The target is the transcriptional regulator CtsR, or a portion of it: MILSEQIARLIEEMLNDSDGTLEIGRNELATRMGCVPSQINYVITSRFTPQKGYIVESRRGGGGFIRITRVHLDKAQYLMHVYSAVGDSIEYDEARAFILHLMQDEIITEREAALLLSVMSERAMDTLQKETRSSVRACVLRSVILRLAAM

The starting design is an 80-residue minibinder: RRPGGRVLDLGQYALQINGKPYLYFYIILKDKDGRYFVSAVSATNPDLPPYIKEVEADDDAELEEKAIEYAEEVAREENQ

Folding the sequences together gives this model.
Amino acid sequence: MILSEQIARLIEEMLNDSDGTLEIGRNELATRMGCVPSQINYVITSRFTPQKGYIVESRRGGGGFIRITRVHLDKAQYLMHVYSAVGDSIEYDEARAFILHLMQDEIITEREAALLLSVMSERAMDTLQKETRSSVRACVLRSVILRLAAM
Amino acid sequence: RRPGGRVLDLGQYALQINGKPYLYFYIILKDKDGRYFVSAVSATNPDLPPYIKEVEADDDAELEEKAIEYAEEVAREENQ
Repeated sequence: MILSEQIARLIEEMLNDSDGTLEIGRNELATRMGCVPSQINYVITSRFTPQKGYIVESRRGGGGFIRITRVHLDKAQYLMHVYSAVGDSIEYDEARAFILHLMQDEIITEREAALLLSVMSERAMDTLQKETRSSVRACVLRSVILRLAAM
Repeated sequence: RRPGGRVLDLGQYALQINGKPYLYFYIILKDKDGRYFVSAVSATNPDLPPYIKEVEADDDAELEEKAIEYAEEVAREENQ
């Protein structure tokens, strides 16, 4: 396992144990991992980003204090927004964007994403008239989203 | 029918306003005339509606920057 992945996993575990908010000194974390503080900084800036749902605060001096907050994702609320965004009609590349983002947000597994992409493909729908493929695709994806929201 | 056209990409963005954390969901769209739109909505407060505006961008990186900027704008207006 690469050191940066080990550091990221430790931070995730600490976030889970602290209900989504971690406060720790960079030196303390570096000592725990047997690495230097700059390696901690690299992992934090590259992996714990606002685009991945994290807020990082750091303080200058005084031991290099860090606060990482993982903003809680309300799964049902998130999925209802995705449901609305799919709408009544989508093309394959739109469906792919939705499915990959569901996987990135850990709502579905990589295996589930691959199966859904297969079902959404033009080849899978080649017996349908082209005019109906986009509406069928949207209907199927919305049905999956509703099922996911209920789980 | 979805305002703003077909979906090009999706994303989320976490930010802090007055010490409180927020998460926003955004969607990048393109209509049949080639115009780009960004829709943004709170992922943490179910009572808030989505918002949409047209944006201009020269490439995908600029589109994402504009989407994040709009999500921040919406977040600050709703939470200040």

The binder's first strand runs across the site. Its Val7 and Leu10 lie against a helical surface formed by target Glu94, Ala97, Phe98 and His101, while its Tyr13, Ala14 and Gln16 reach target Pro50, Gln51 and Ile55. The binder's second strand and a loop cover target Leu73, Gln77, Tyr78 and His81.

Nothing here has been assayed: all structures and effects on binding are computed predictions. Each step mutates the binder and is compared with the reference, meaning the best design so far.

Is Glu64Lys predicted to gain or lose affinity relative to the starting design? Neither. Binder Glu64, on the helix, only grazes target Gln51, and the lysine finds no lasting partner. Elsewhere, binder Ile27 settles against target Ala85. The charge reversal probably matters little because it sits at the edge of the interface. The starting design remains the reference.

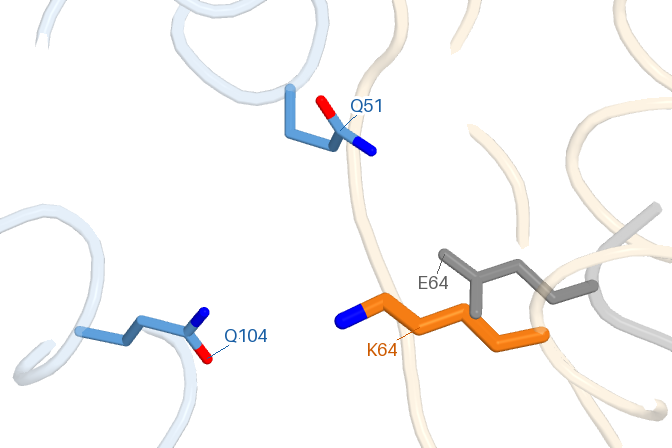
Glu64Lys is shown with the old side chain in gray, the new one in orange, and target Gln51 and Gln104 in blue. The close-ups each come from a single predicted structure, whose polar contacts are dashed; only those that persist from model to model count as bonds in the text.

Does Arg2Lys+Leu23Tyr improve predicted binding? No, it makes it far worse, and neither mutation is kept. In the reference, binder loop residue Arg2 hydrogen-bonds to the backbone of target Ala85 and Val86 and forms a salt bridge with Glu94. Binder Leu23, on the second strand, rests on target Val71 and Leu73. The variant cannot be placed reliably. Lysine offers fewer hydrogen bonds and tyrosine needs more room, so either could be responsible.

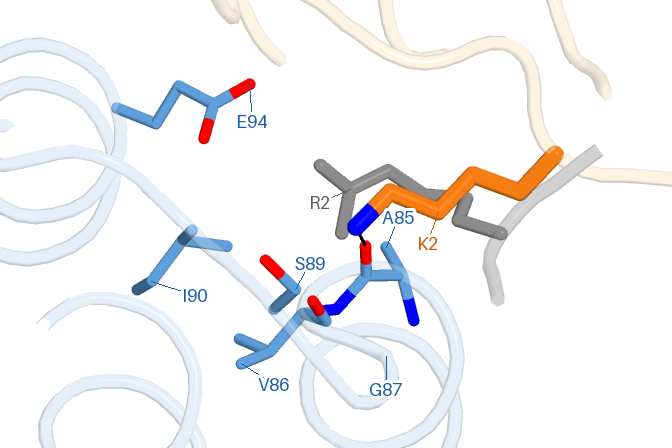
Arg2Lys is shown with target Ala85, Val86 and Glu94.

What is the expected affinity change for Arg2Glu? A decrease, so the reference stands. No dependable binding arrangement emerges. A glutamate side chain cannot donate arginine's hydrogen bonds to the target backbone, and it would bring a negative charge toward target Glu94, which may explain the loss.

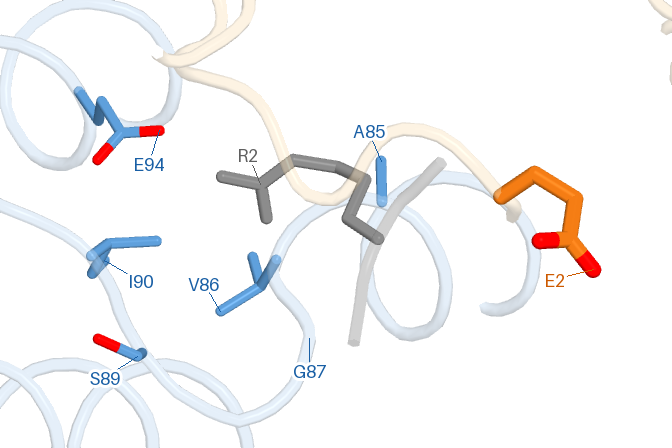
Arg2Glu is laid onto the reference pose near target Ala85, Val86 and Glu94.

How is Ala14Tyr+Thr44Leu expected to bind relative to the reference? Binding is likely much impaired, and the pair is dropped. Binder Ala14 nestles against target Pro50 and Gly53, making a backbone hydrogen bond with Pro50. Binder loop residue Thr44 only skims target Val71, His72 and Gln77. The variant's position is uncertain. A bulky ring may not fit where the backbones approach so closely, although the leucine could also contribute.

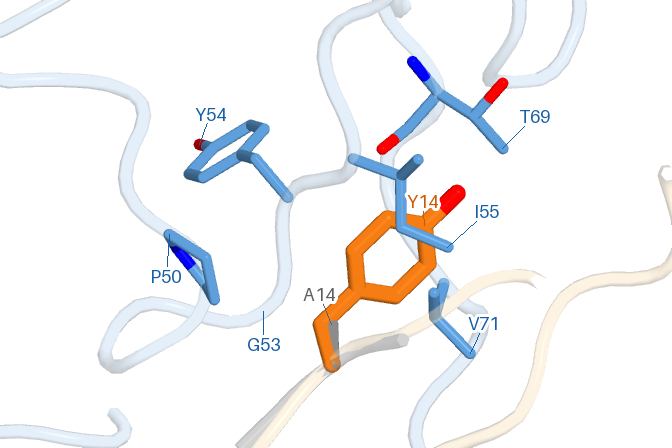
Ala14Tyr is laid onto the reference pose near target Pro50, Gly53 and Ile55.

Does Gln12Lys+Ile27Asn lose or gain modelled affinity? It gains a great deal and becomes the reference. Both original residues merely brush the target. Now binder Lys12, on the first strand, forms a salt bridge with target Asp105, hydrogen-bonds to the backbone of Gln51 and leans on Lys52 and Leu73. Binder Asn27, on the second strand, hydrogen-bonds to target His81.

Contacts also shift around target Glu94, whose salt bridge passes from binder Arg2 to Arg6. Matching polar partners plausibly drives the gain, but neither mutation can be credited alone.

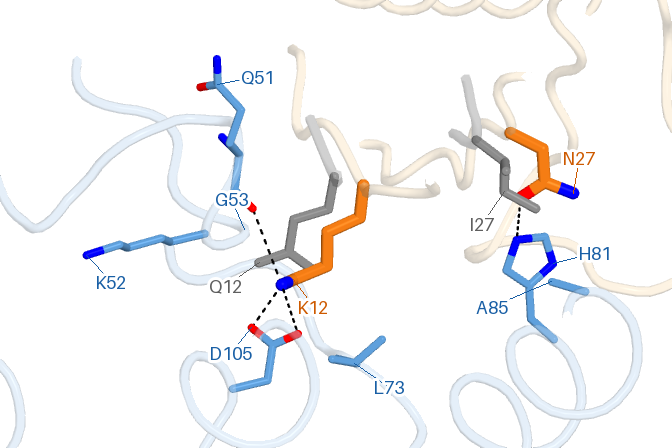
Gln12Lys+Ile27Asn is shown with target Gln51, Leu73, His81 and Asp105.

Does Asp60Pro improve computed binding? Yes, and it is carried forward. Neither residue keeps contact with the target. Elsewhere, binder Pro46 comes to rest on target Gln77, while binder Ala43 loses its backbone hydrogen bond to that residue. Proline often suits the start of a helix and may steady the fold here, but the contacts give no clear explanation.

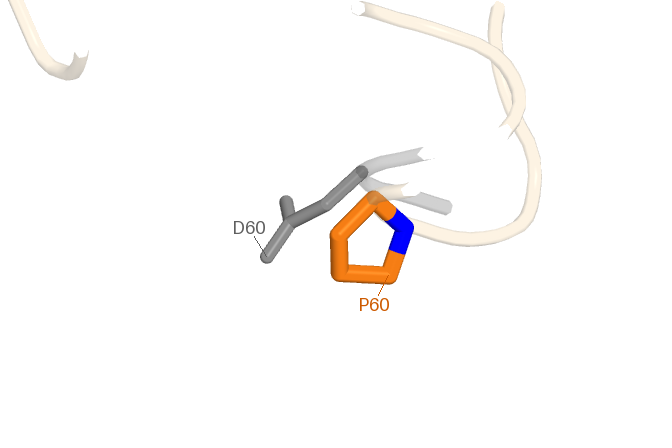
Asp60Pro is shown with no target residue close enough to draw.

What affinity change is expected from Ala43Val? A large decrease, so alanine stays. Either residue in this binder loop scarcely reaches target Gln77. However, binder Arg2, Lys12 and Pro46 lose contacts with target Ser84, Leu73 and Gln77, respectively, while binder Val41 gains one with target His81. The branched valine may reshape the loop and shift how the binder sits.

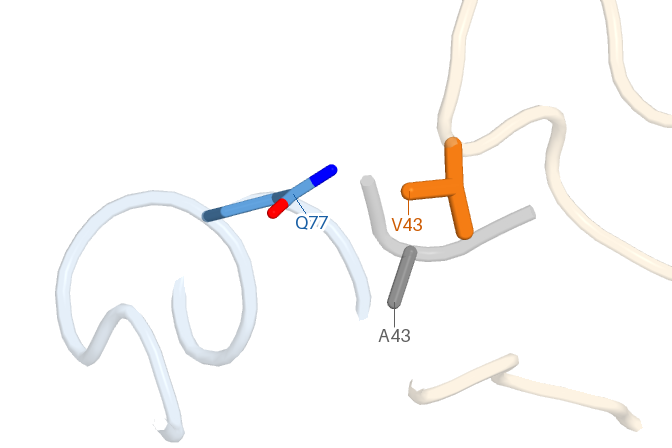
Ala43Val is shown with target Gln77.

What is the predicted outcome of Leu8Ala? Binding is likely far weaker than in the reference, which is retained. Binder Leu8, on the first strand, lies against target Glu94. The variant docks differently, with Ala8 making a backbone-to-backbone hydrogen bond to target Arg70. This suggests that leucine's bulk helps hold the strand in its original place.

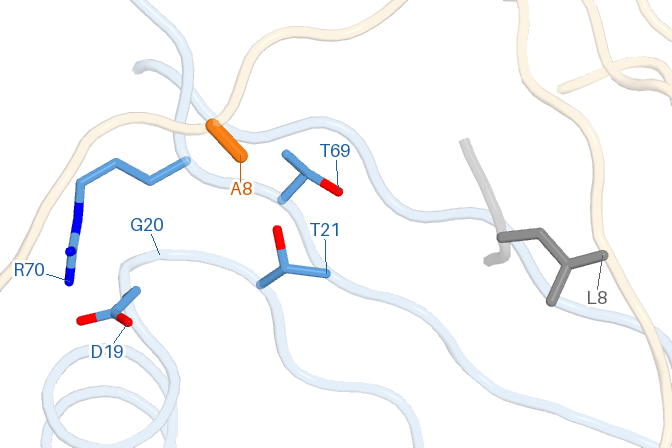
Leu8Ala is shown near target Thr69 and Arg70, with the reference binder laid onto the variant's pose.

Is Leu15Phe predicted to lose or gain affinity? It gains, and joins the reference. Both side chains at this first-strand position only graze target Ile55. Binder Leu10 adds a contact with target His81, while binder Ala14 and Ile68 lose theirs with target Val71 and Gln51, respectively. The ring may adjust the strand's seating, but its direct contacts do not explain the gain.

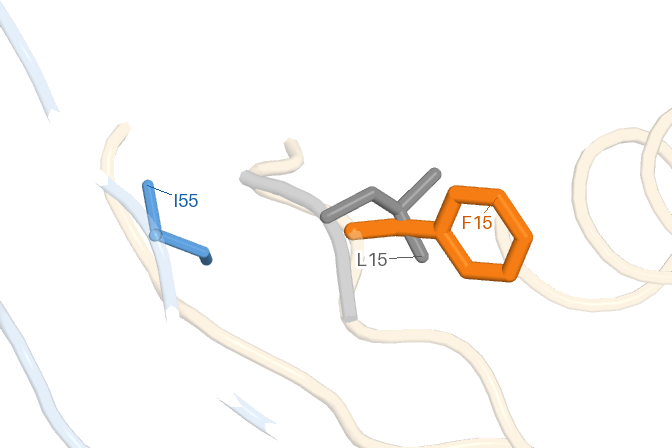
Leu15Phe is shown with target Ile55.

Does Leu10Glu improve modelled binding? No, it makes it much worse and is discarded. Binder Leu10 sits among target His81, Val82, Phe98 and His101, with its backbone hydrogen-bonded to His101. With glutamate, no convincing complex is predicted. Burying a charge among these aromatic and nonpolar groups probably costs too much in lost hydration.

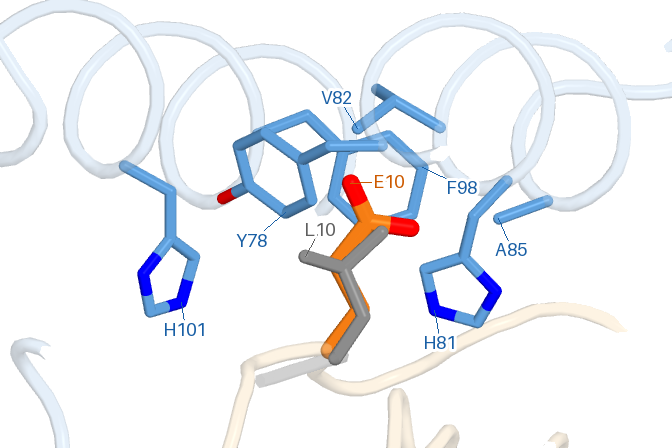
Leu10Glu is laid onto the reference pose among target His81, Val82, Phe98 and His101.

How is affinity expected to change with Ile68His? It falls sharply, so isoleucine stays. Binder Ile68, on the helix, has no persistent target contact in the reference. Histidine reaches target Gln51, but binder Tyr13 loses its contact there, and binder Leu10 and Pro46 part from target His81 and Gln77. The new contact may come at the expense of a better arrangement.

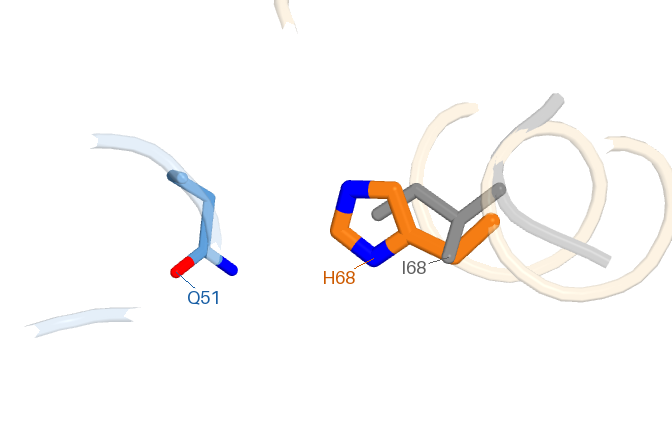
Ile68His is shown with target Gln51.

How is Ser39Glu predicted to compare with the reference? Binding is likely severely impaired, and serine is kept. Binder Ser39, on the third strand, does not steadily touch the target, yet the variant has no reliable placement. Interface contacts cannot explain this, though a longer, charged side chain might disturb the binder's own packing.

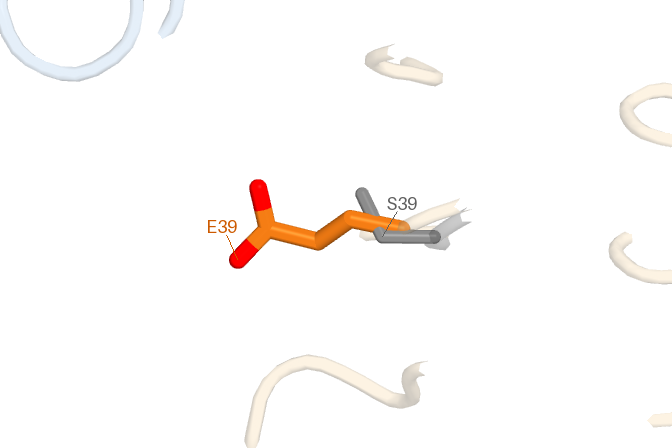
Ser39Glu is laid onto the reference pose, with no target residue near enough to draw.

Does Gln16Lys lose or gain computed affinity? It loses heavily and is not adopted. Binder Gln16 rests on target Ile55. Lysine keeps that contact and adds a salt bridge with target Glu57, but also approaches the positive target Arg67. Meanwhile, binder Arg2 loses its hydrogen bonds to the backbone of target Ser84 and Ala85. Repulsion and these lost bonds may outweigh the new pairing.

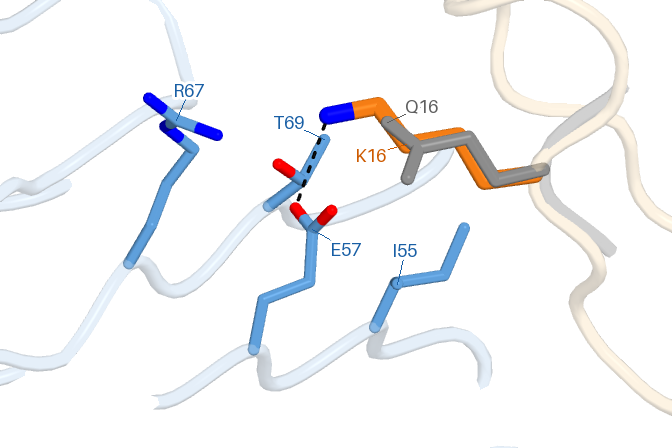
Gln16Lys is shown with target Ile55, Glu57 and Arg67.

Does Tyr13Phe improve predicted binding? No, it makes it worse, so tyrosine stays. Both rings lie against target Pro50 and Gln51. Elsewhere, binder Leu10 loses contact with target His81, and binder Arg6 gains packing against target Glu94. Only a hydroxyl is removed, so that group appears useful, although no direct contact shows why.

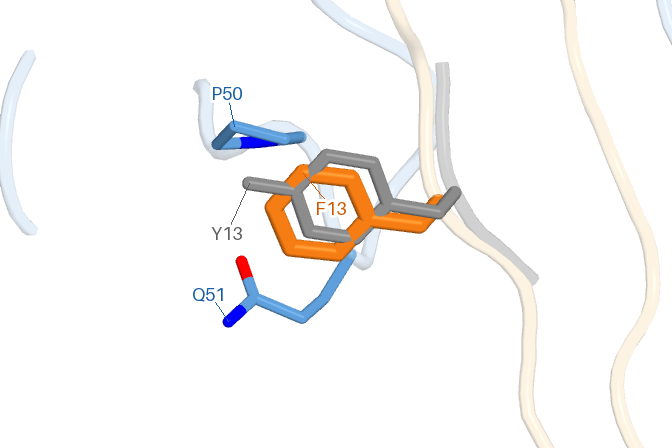
Tyr13Phe is shown with target Pro50 and Gln51.

What is the expected affinity change for Tyr51Arg? None to speak of, and the reference is unchanged. Binder position 51, on the fourth strand, has no stable target contact with either residue. Binder Arg6 gains a salt bridge with target Glu91, while binder Leu10 and Pro46 lose contact with target His81 and Gln77. Those two losses alone therefore need not weaken predicted binding.

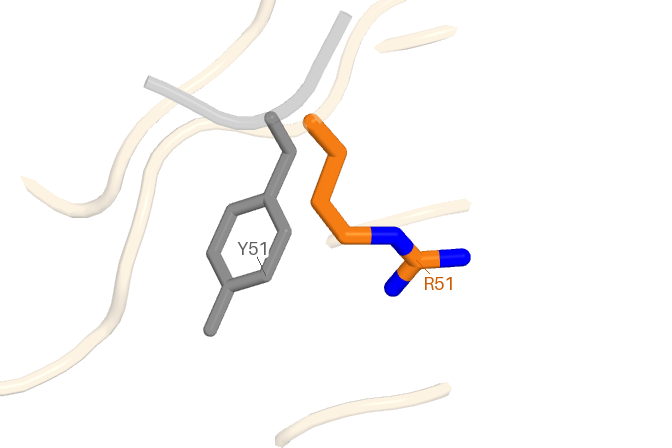
Tyr51Arg is shown with no target residue within drawing range.

What binding outcome is expected for Tyr13Glu? It is likely greatly impaired, and the mutation is dropped. The binder ring that covers target Pro50 and Gln51 is gone, and the variant cannot be positioned with confidence. Since phenylalanine costs less here, the aromatic face probably matters, as it often does against proline.

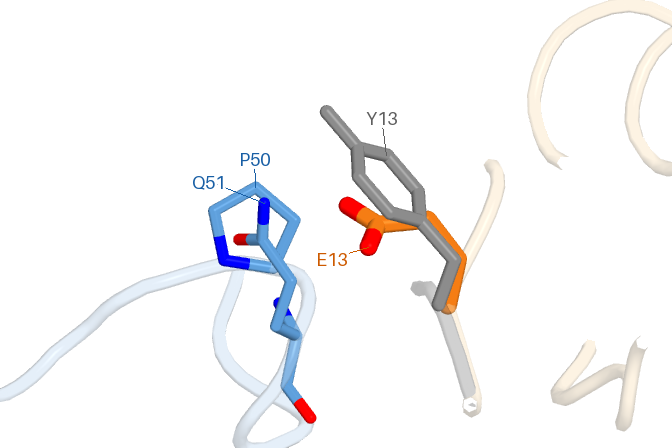
Tyr13Glu is laid onto the reference pose beside target Pro50 and Gln51.

Is Pro46Ile predicted to gain or lose affinity? It loses a great deal, so proline remains. Binder Pro46 leans on target Gln77 from a loop, whereas the variant yields no trustworthy complex. Proline restricts the backbone as isoleucine cannot, so the loop's shape may be what matters.

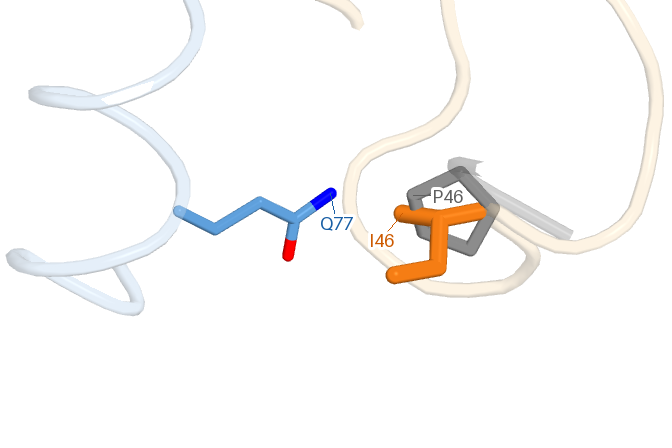
Pro46Ile is laid onto the reference pose beside target Gln77.

Does Gln16Lys+Ile68His improve modelled binding? No, it makes it worse, and the reference holds. Binder Lys16 again keeps glutamine's contact with target Ile55 and pairs with Glu57 close to Arg67. Binder His68 again reaches target Gln51, which isoleucine does not. The loss is smaller than with either mutation alone, perhaps because binder Arg2 and Tyr13 keep their contacts this time.

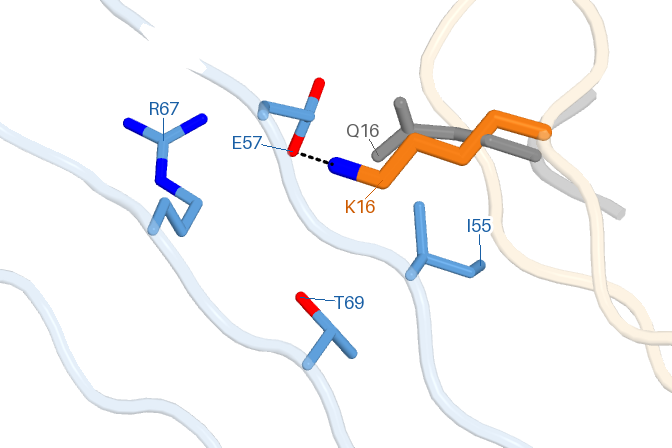
Gln16Lys from the paired variant is shown with target Ile55, Glu57 and Arg67.

The best design overall carries Gln12Lys+Leu15Phe+Ile27Asn+Asp60Pro and is predicted to bind far better than the start: RRPGGRVLDLGKYAFQINGKPYLYFYNILKDKDGRYFVSAVSATNPDLPPYIKEVEADDPAELEEKAIEYAEEVAREENQ

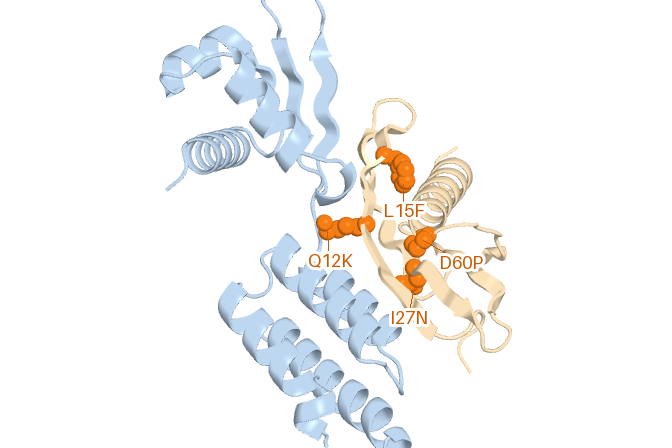
The final complex shows the target in pale blue and the binder in pale orange, with side chains that differ from the start as orange spheres.

The predictions favor a binder whose first two strands carry most of the interface. On the first, they favor leucine at 8, a hydrophobic Leu10 against target Phe98 and His101, tyrosine at 13 over target Pro50, probably a small residue at 14, and neutral glutamine over lysine at 16. Binder Lys12 and Asn27 are favored as a pair, offering a positive charge to target Asp105 and a hydrogen bond to target His81. In the binder's loops, Arg2, a small Ala43 and a rigid Pro46 are preferred, while its Phe15 and Pro60 seem to help indirectly.

The predictions argue against glutamate at binder positions 2, 10, 13 and 39, histidine at 68, and a positive charge beside target Arg67, even when it brings a new salt bridge.